Editing a minibinder against an archaeal Roadblock/LAMTOR2 domain-containing protein

Target sequence: MLDRLMDDLSSQDEISWACLVGNDGTPIRMRPGVLSTPEAAAALAEQTIAKAEEHLNGGELQRMSLVGENGIIVLVRINDSHVLISCGREKRGHGTVRAITTEIAKRMSSIIASGINRTKDQ

Starting minibinder, 83 residues: MSKEELKKVKRLVEKAAKKKSSSEKAALKAFYEILKLWFELFEDDDEIAEAIVLEFEDGSRYVFELIGEDELKLTKSKDDDDD

Predicted complex (target, then binder):
Amino acid sequence: MLDRLMDDLSSQDEISWACLVGNDGTPIRMRPGVLSTPEAAAALAEQTIAKAEEHLNGGELQRMSLVGENGIIVLVRINDSHVLISCGREKRGHGTVRAITTEIAKRMSSIIASGINRTKDQ
Amino acid sequence: MSKEELKKVKRLVEKAAKKKSSSEKAALKAFYEILKLWFELFEDDDEIAEAIVLEFEDGSRYVFELIGEDELKLTKSKDDDDD
């Protein structure tokens, strides 16, 4: 189920690469692009969230967008220990990158919560 | 982005922070700290990041924009809805 969601995300034309990241910056699922790998971005996810939450009042960081000349990186919180990161490499489609990454993260949250509950029962 | 570009952004952050409230200075510091973390991933770009957007659990939204080469703009809003 997580692999299908990663495939759904990475199959979009606007998405160059994507990564599901665990609580210590460990990549859990990766869909690399032709010329890039997401490991560096995954390693920064926890630090980014910590910096945002340390300096700003609003509770937990839910989404971040880094918008550059040649693309966008979107980070969406799934839960306390999981983050979904995606990259679009074109000037167009930034809204689409944000929207689908957010939607996939929402679906992943439900699946991960269900899997954690089943594991606890065993 | 290069070390020279990051240093330019630091100067822009310091300029933007003059005569700002402590909460606005904290927001600008957060922006710089996040950009500093990610600067190596942008190393192949000739330009610095155009914007960083942070959206929080309570609906708070911070938008940091580099406008041209010389201006950093901070916009704070709070939306509970689709605005």

The site on the target combined a helical face, running from Ala40 to His55, with a strand edge from Gln62 to Gly68 and its flanking loops. The binder's first strand paired with that edge through backbone hydrogen bonds. Its second helix lay against the helical face and placed Trp38 among the target's Ala41, Leu44, Met64, Leu66 and Ile73.

All structures and binding outcomes here were predicted by computer, and none was measured. At each step, a script edited the running best, and the result was compared with it. Edits always refer to binder positions.

1. E55D was predicted to be neutral. On the binder's pairing strand, Glu55 had packed against target Arg63 and formed a salt bridge with it. The shorter Asp gave up the packing but retained the bridge and the backbone bonds to target Gln62 and Arg63, which probably made up the useful part of the interaction. The edit was not kept.

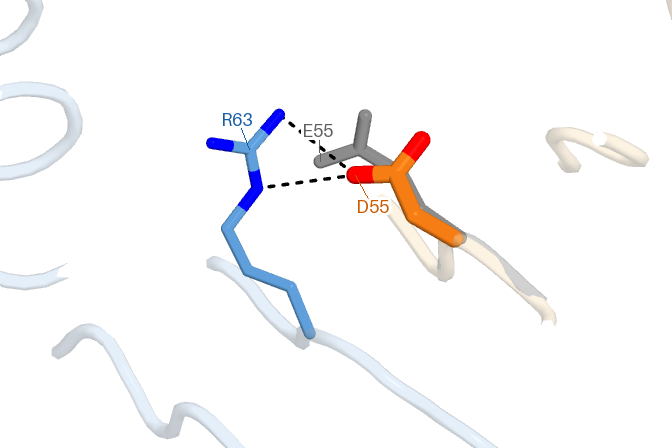
E55D beside target Arg63, with the old side chain in gray, the new one in orange and the target in blue. In every panel, a dashed line is a polar contact in that particular model; the discussion ignores those that don't recur across predictions.

2. E50V + F56L ranked about level with the starting design, which remained the running best. Val50 removed a negative charge near target Glu69 and preserved the strand pairing with Val67. At the strand's other end, Leu56 still met target Leu56, Gly58 and Leu61 but lost the ring's reach to Ala52 and Glu53. A gain and a loss may have cancelled, or both edits may have mattered little.

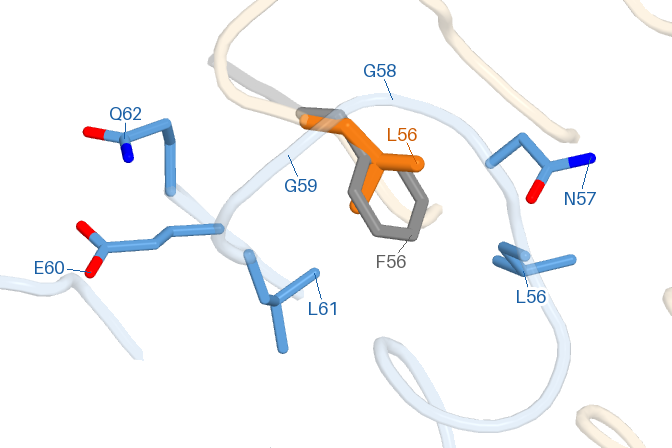
F56L against the target segment from Leu56 to Gln62.

3. E33D + E47Y + A51M was predicted to be tolerated, with no gain to carry forward. In the binder's helix, Asp33 maintained the salt bridge to target Lys51. Loop residue Tyr47 lay against target Gly68 and Gly71 instead of Glu69, and Met51 added side-chain contact with target Val67. The extra nonpolar bulk brought no net benefit in this combination.

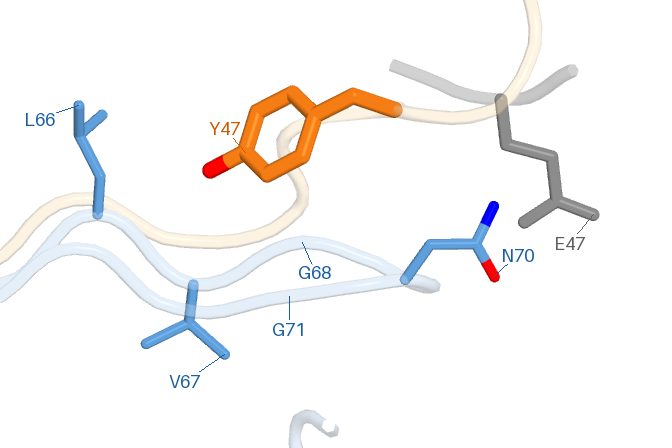
E47Y near target Gly68, Asn70 and Gly71, with the old binder laid onto the new pose.

4. A49D + E50Q left the ranking essentially unchanged and was dropped. Gln50 kept the glutamate's contacts without its charge. Asp49, in the preceding loop, gained a hydrogen bond to the backbone of target Glu69 but brought a new carboxylate close to that acidic residue, so any repulsion may simply have moved along the binder.

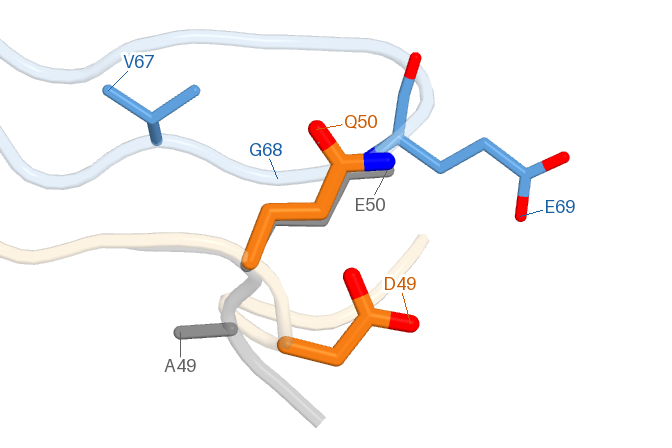
A49D + E50Q beside target Val67, Gly68 and Glu69.

5. With A27Q + E57D, the modelled interaction stayed about as strong, and neither edit was retained. Gln27 reached from the helix to target Leu56, which alanine had only grazed. Loop residue Asp57 lost a backbone bond to target Gly58 and remained near the like charge of Glu60, so shortening the acid did not remove that mismatch.

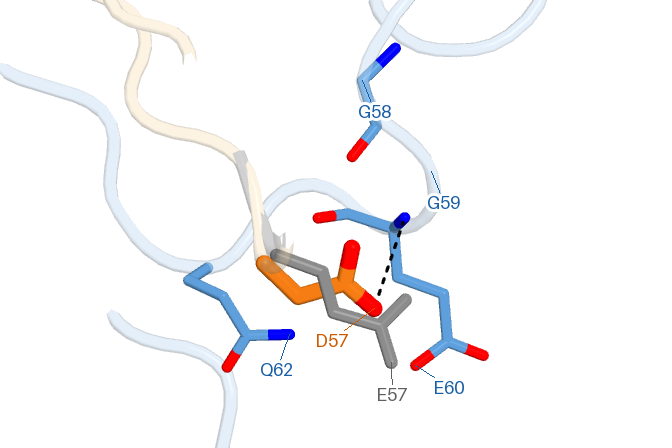
E57D beside target Gly58, Gly59, Glu60 and Gln62.

6. F56H came out neutral in the prediction, so Phe stayed. The histidine ring preserved packing with target Ala52, Leu56, Gly58 and Leu61, lost Glu53, and added a hydrogen bond to the backbone of Gly59. This spot apparently accepted a polar ring, perhaps because the target loop offered it a bonding partner.

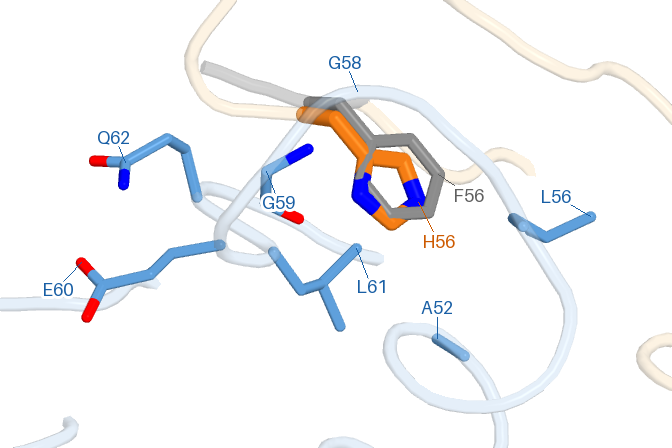
F56H among target Ala52, Leu56, Gly58, Gly59 and Leu61.

7. A27G + I52V + L54V ranked lower and was discarded. The smaller strand residues still found partners: Val52 touched target Met64 and Leu66, and Val54 touched target Leu56, Leu61 and Met64. However, the binder's helix lost contacts from Lys29, Ala30 and Ile34 to target His55, Leu56 and Ala52, respectively. Glycine may have loosened the helix, or the valines may have changed how the binder sat; the step could not separate these possibilities.

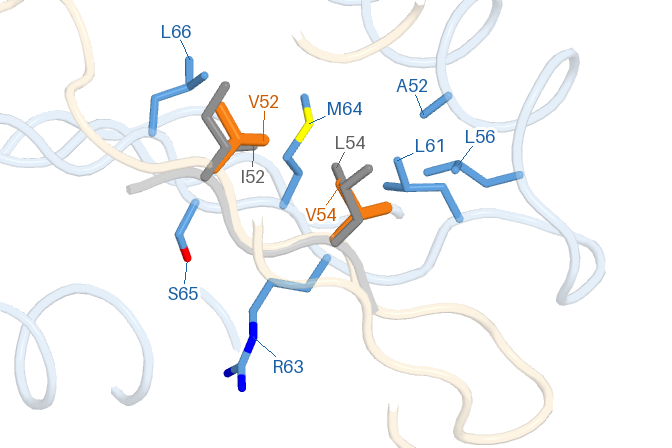
I52V + L54V facing target Leu56, Leu61, Met64 and Leu66.

8. E47D + E50T ranked higher and became the running best. Glu47 had merely rested against target Glu69, whereas Asp47 hydrogen-bonded to the backbone of Glu69 and Asn70. Thr50 kept the strand pairing, added a bond to the backbone of target Val67, and removed a charge near Glu69. Short polar side chains plausibly suited this exposed backbone, although neither edit was tested alone.

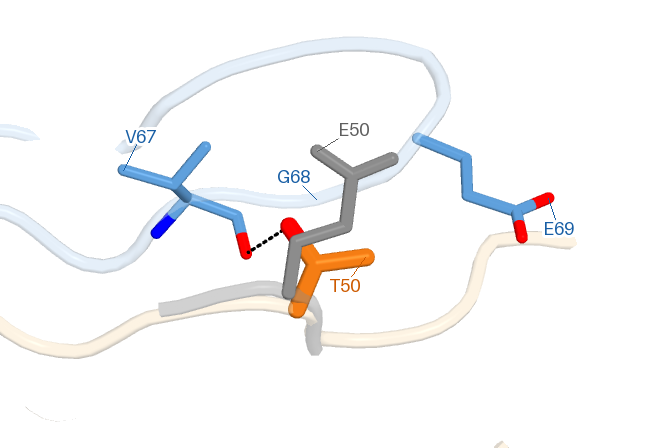
E50T beside target Val67, Gly68 and Glu69.

9. F42L was predicted to be beneficial and was carried forward. This residue of the binder's second helix packed against target Leu66 both before and after, so the contacts did not explain the gain. Leucine may simply have fitted the hydrophobic space more comfortably than a rigid ring.

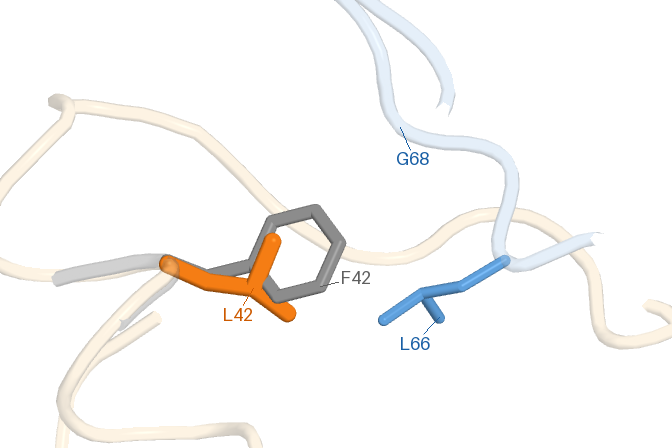
F42L near target Leu66 and Gly68.

10. I48V + T50K ranked much like the running best and did not replace it. By now, the binder's Ile48 shared a backbone bond with target Glu69; valine kept that bond but lost the side-chain packing. Lys50 gave up threonine's extra bond to target Val67 and lay along Gly68 and Glu69. Its positive charge might have compensated, though no salt bridge appeared.

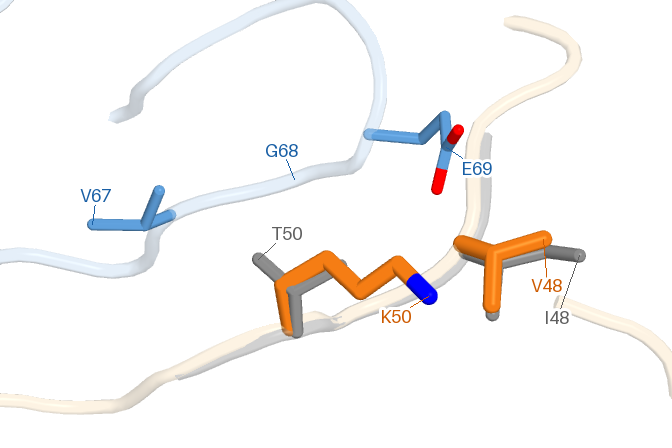
I48V + T50K beside target Val67, Gly68 and Glu69.

11. I48V + T50E weakened the modelled interaction and was rejected. Glu50 made the same contacts as Lys50 in the previous step, and the two variants differed only there. An acid beside target Glu69 was therefore the likely liability. Still, removing that acid alongside other edits had not been enough in steps 2 and 4.

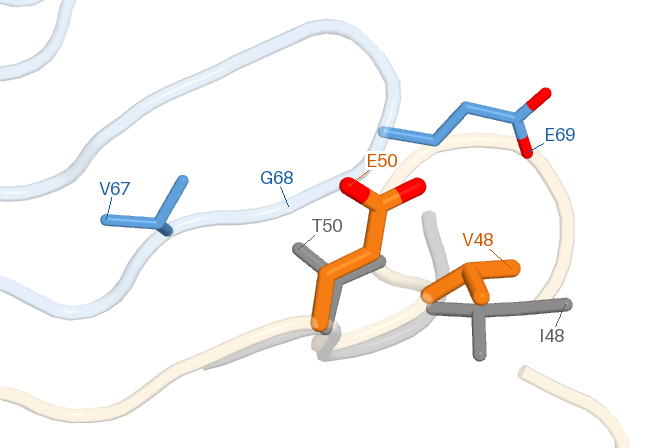
I48V + T50E beside target Val67, Gly68 and Glu69.

12. K29Y was predicted to be damaging, so lysine stayed. Lys29 had leaned from the binder's helix onto target His55, while tyrosine found no lasting partner. The flexible chain probably reached the histidine in a way the ring could not. New contacts elsewhere, including binder Leu37 against target Lys51, did not make up the difference.

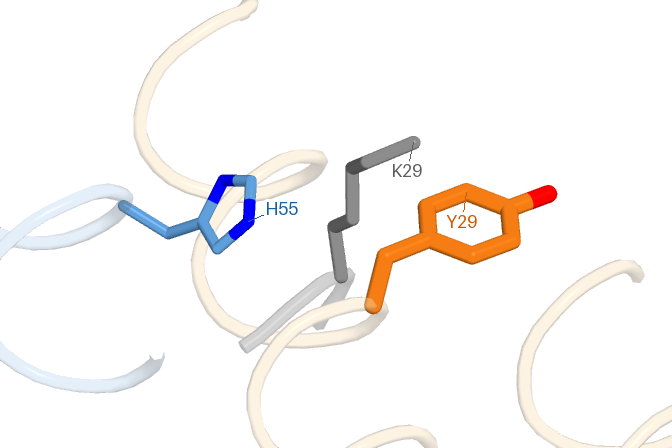
K29Y near target His55.

13. With L41V + D45M + I48N, the modelled interaction got stronger, and all three edits entered the running best. At the helix end, Asp45 had formed a salt bridge with target Arg89. Met45 traded it for packing against target Ile73 and Cys87, still touching Arg89 and bonding to it through the backbone. Val41 drew away from target Ala40 and Ala41, while Asn48 preserved the contacts with target Glu69. Covering that nonpolar patch with methionine was a plausible cause, but it was not isolated.

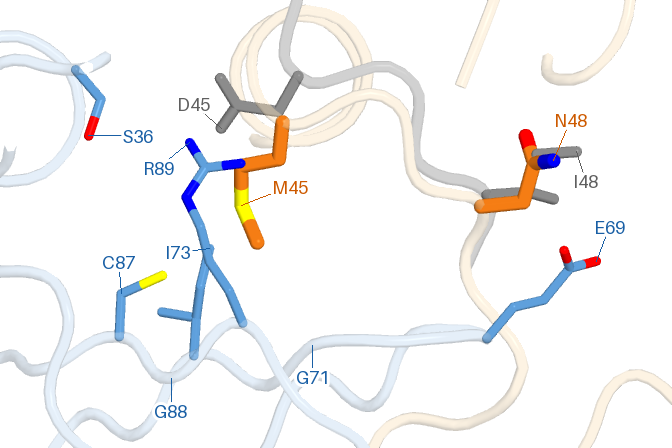
D45M + I48N near target Glu69, Ile73, Cys87 and Arg89.

14. A16E + Y32L was predicted to be neutral and was left behind. The positions sat in the binder's first and second helices, and neither engaged the target consistently before or after, which probably explained the indifference. Binder Ile34 lost its contact with target Ala52 at no evident cost.

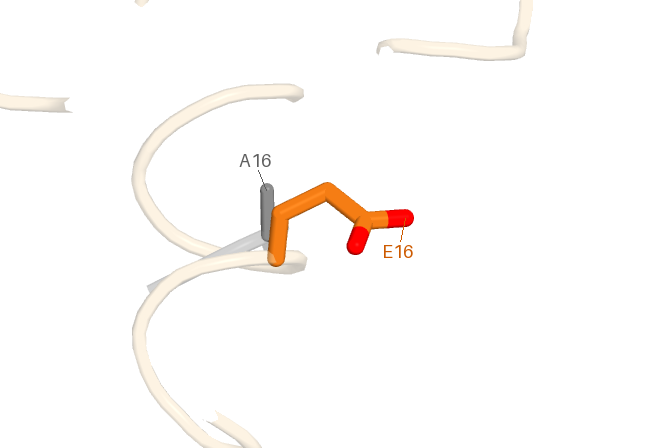
A16E, with no target residue close enough to be drawn.

15. A26E + D44K + V53I ranked far worse and was discarded. In the binder's helix, position 26 only brushed target His55 with either side chain, and position 44 had no stable target partner. Ile53 kept its backbone bond to target Ser65 and added packing there, while binder Thr50 lost contact with target Gly68. These small shifts did not account for so large a drop.

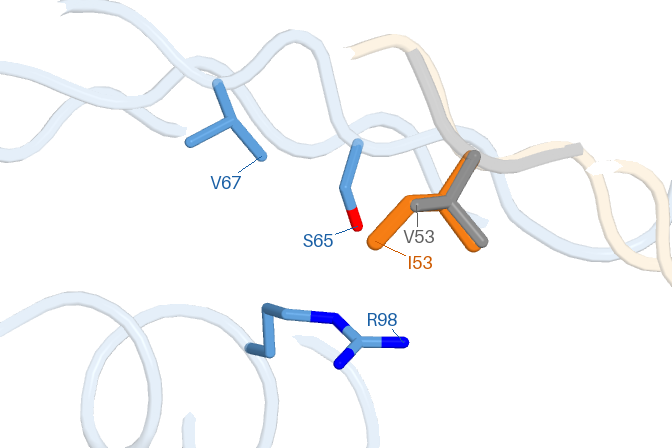
V53I near target Ser65, Val67 and Arg98.

16. V53I + E55D was predicted to be tolerated, leaving the running best in place. Ile53 again packed against target Ser65, and Asp55 held the salt bridge to target Arg63, as in step 1. Isoleucine thus seemed unlikely to have caused the previous drop alone. Suspicion fell on A26E, D44K or the combination, possibly through altered charge along the helix.

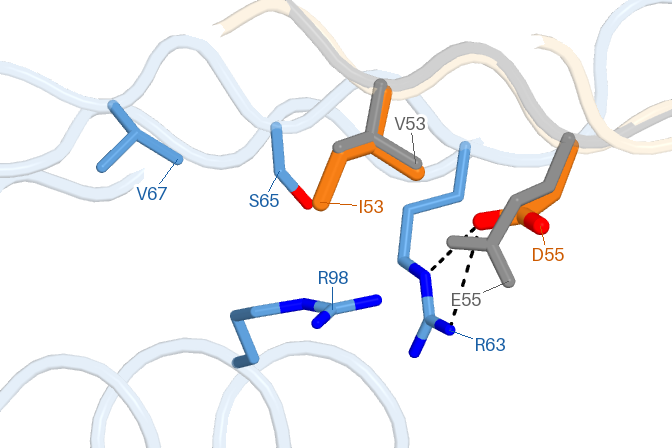
V53I + E55D near target Arg63, Ser65, Val67 and Arg98.

The best design overall came from step 13 and carried L41V + F42L + D45M + E47D + I48N + E50T. It ranked far higher than the start, and its interface was predicted with confidence.

Final sequence: MSKEELKKVKRLVEKAAKKKSSSEKAALKAFYEILKLWFEVLEDMDDNATAIVLEFEDGSRYVFELIGEDELKLTKSKDDDDD

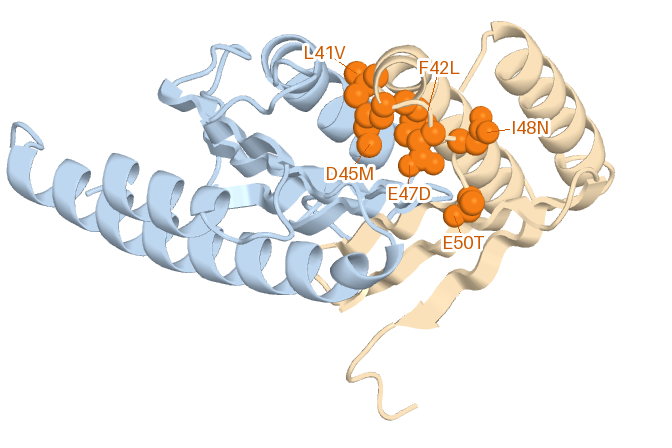
The final complex, with the target in pale blue, the binder in pale orange and side chains that differ from the start as orange spheres.

Against this target, the predictions favored a binder that paired with the strand edge and covered the adjoining nonpolar surface. Binder residues 50 to 55 supplied the pairing, with an acid at 55, either Glu or Asp, meeting target Arg63. Hydrophobic Ile34, Leu37, Trp38, Ile52 and Leu54 formed the binder's packing face, although most were never varied. Position 56 accepted Phe or His, and Leu alongside another edit.

The predicted gains clustered from the end of the binder's second helix to the start of its strand. Leu was preferred to Phe at 42, the only gain traced to a single edit. Short, backbone-bonding Asp47 and Thr50 were favored as a pair, and Met45, reaching target Ile73 and Cys87, was favored together with Val41 and Asn48.

The predictions argued against Glu at binder position 50, Tyr in place of Lys29, and trimming positions 27, 52 and 54 together. They were strongly against the combination containing A26E + D44K, a reason not to assume that positions with little target contact are free to change.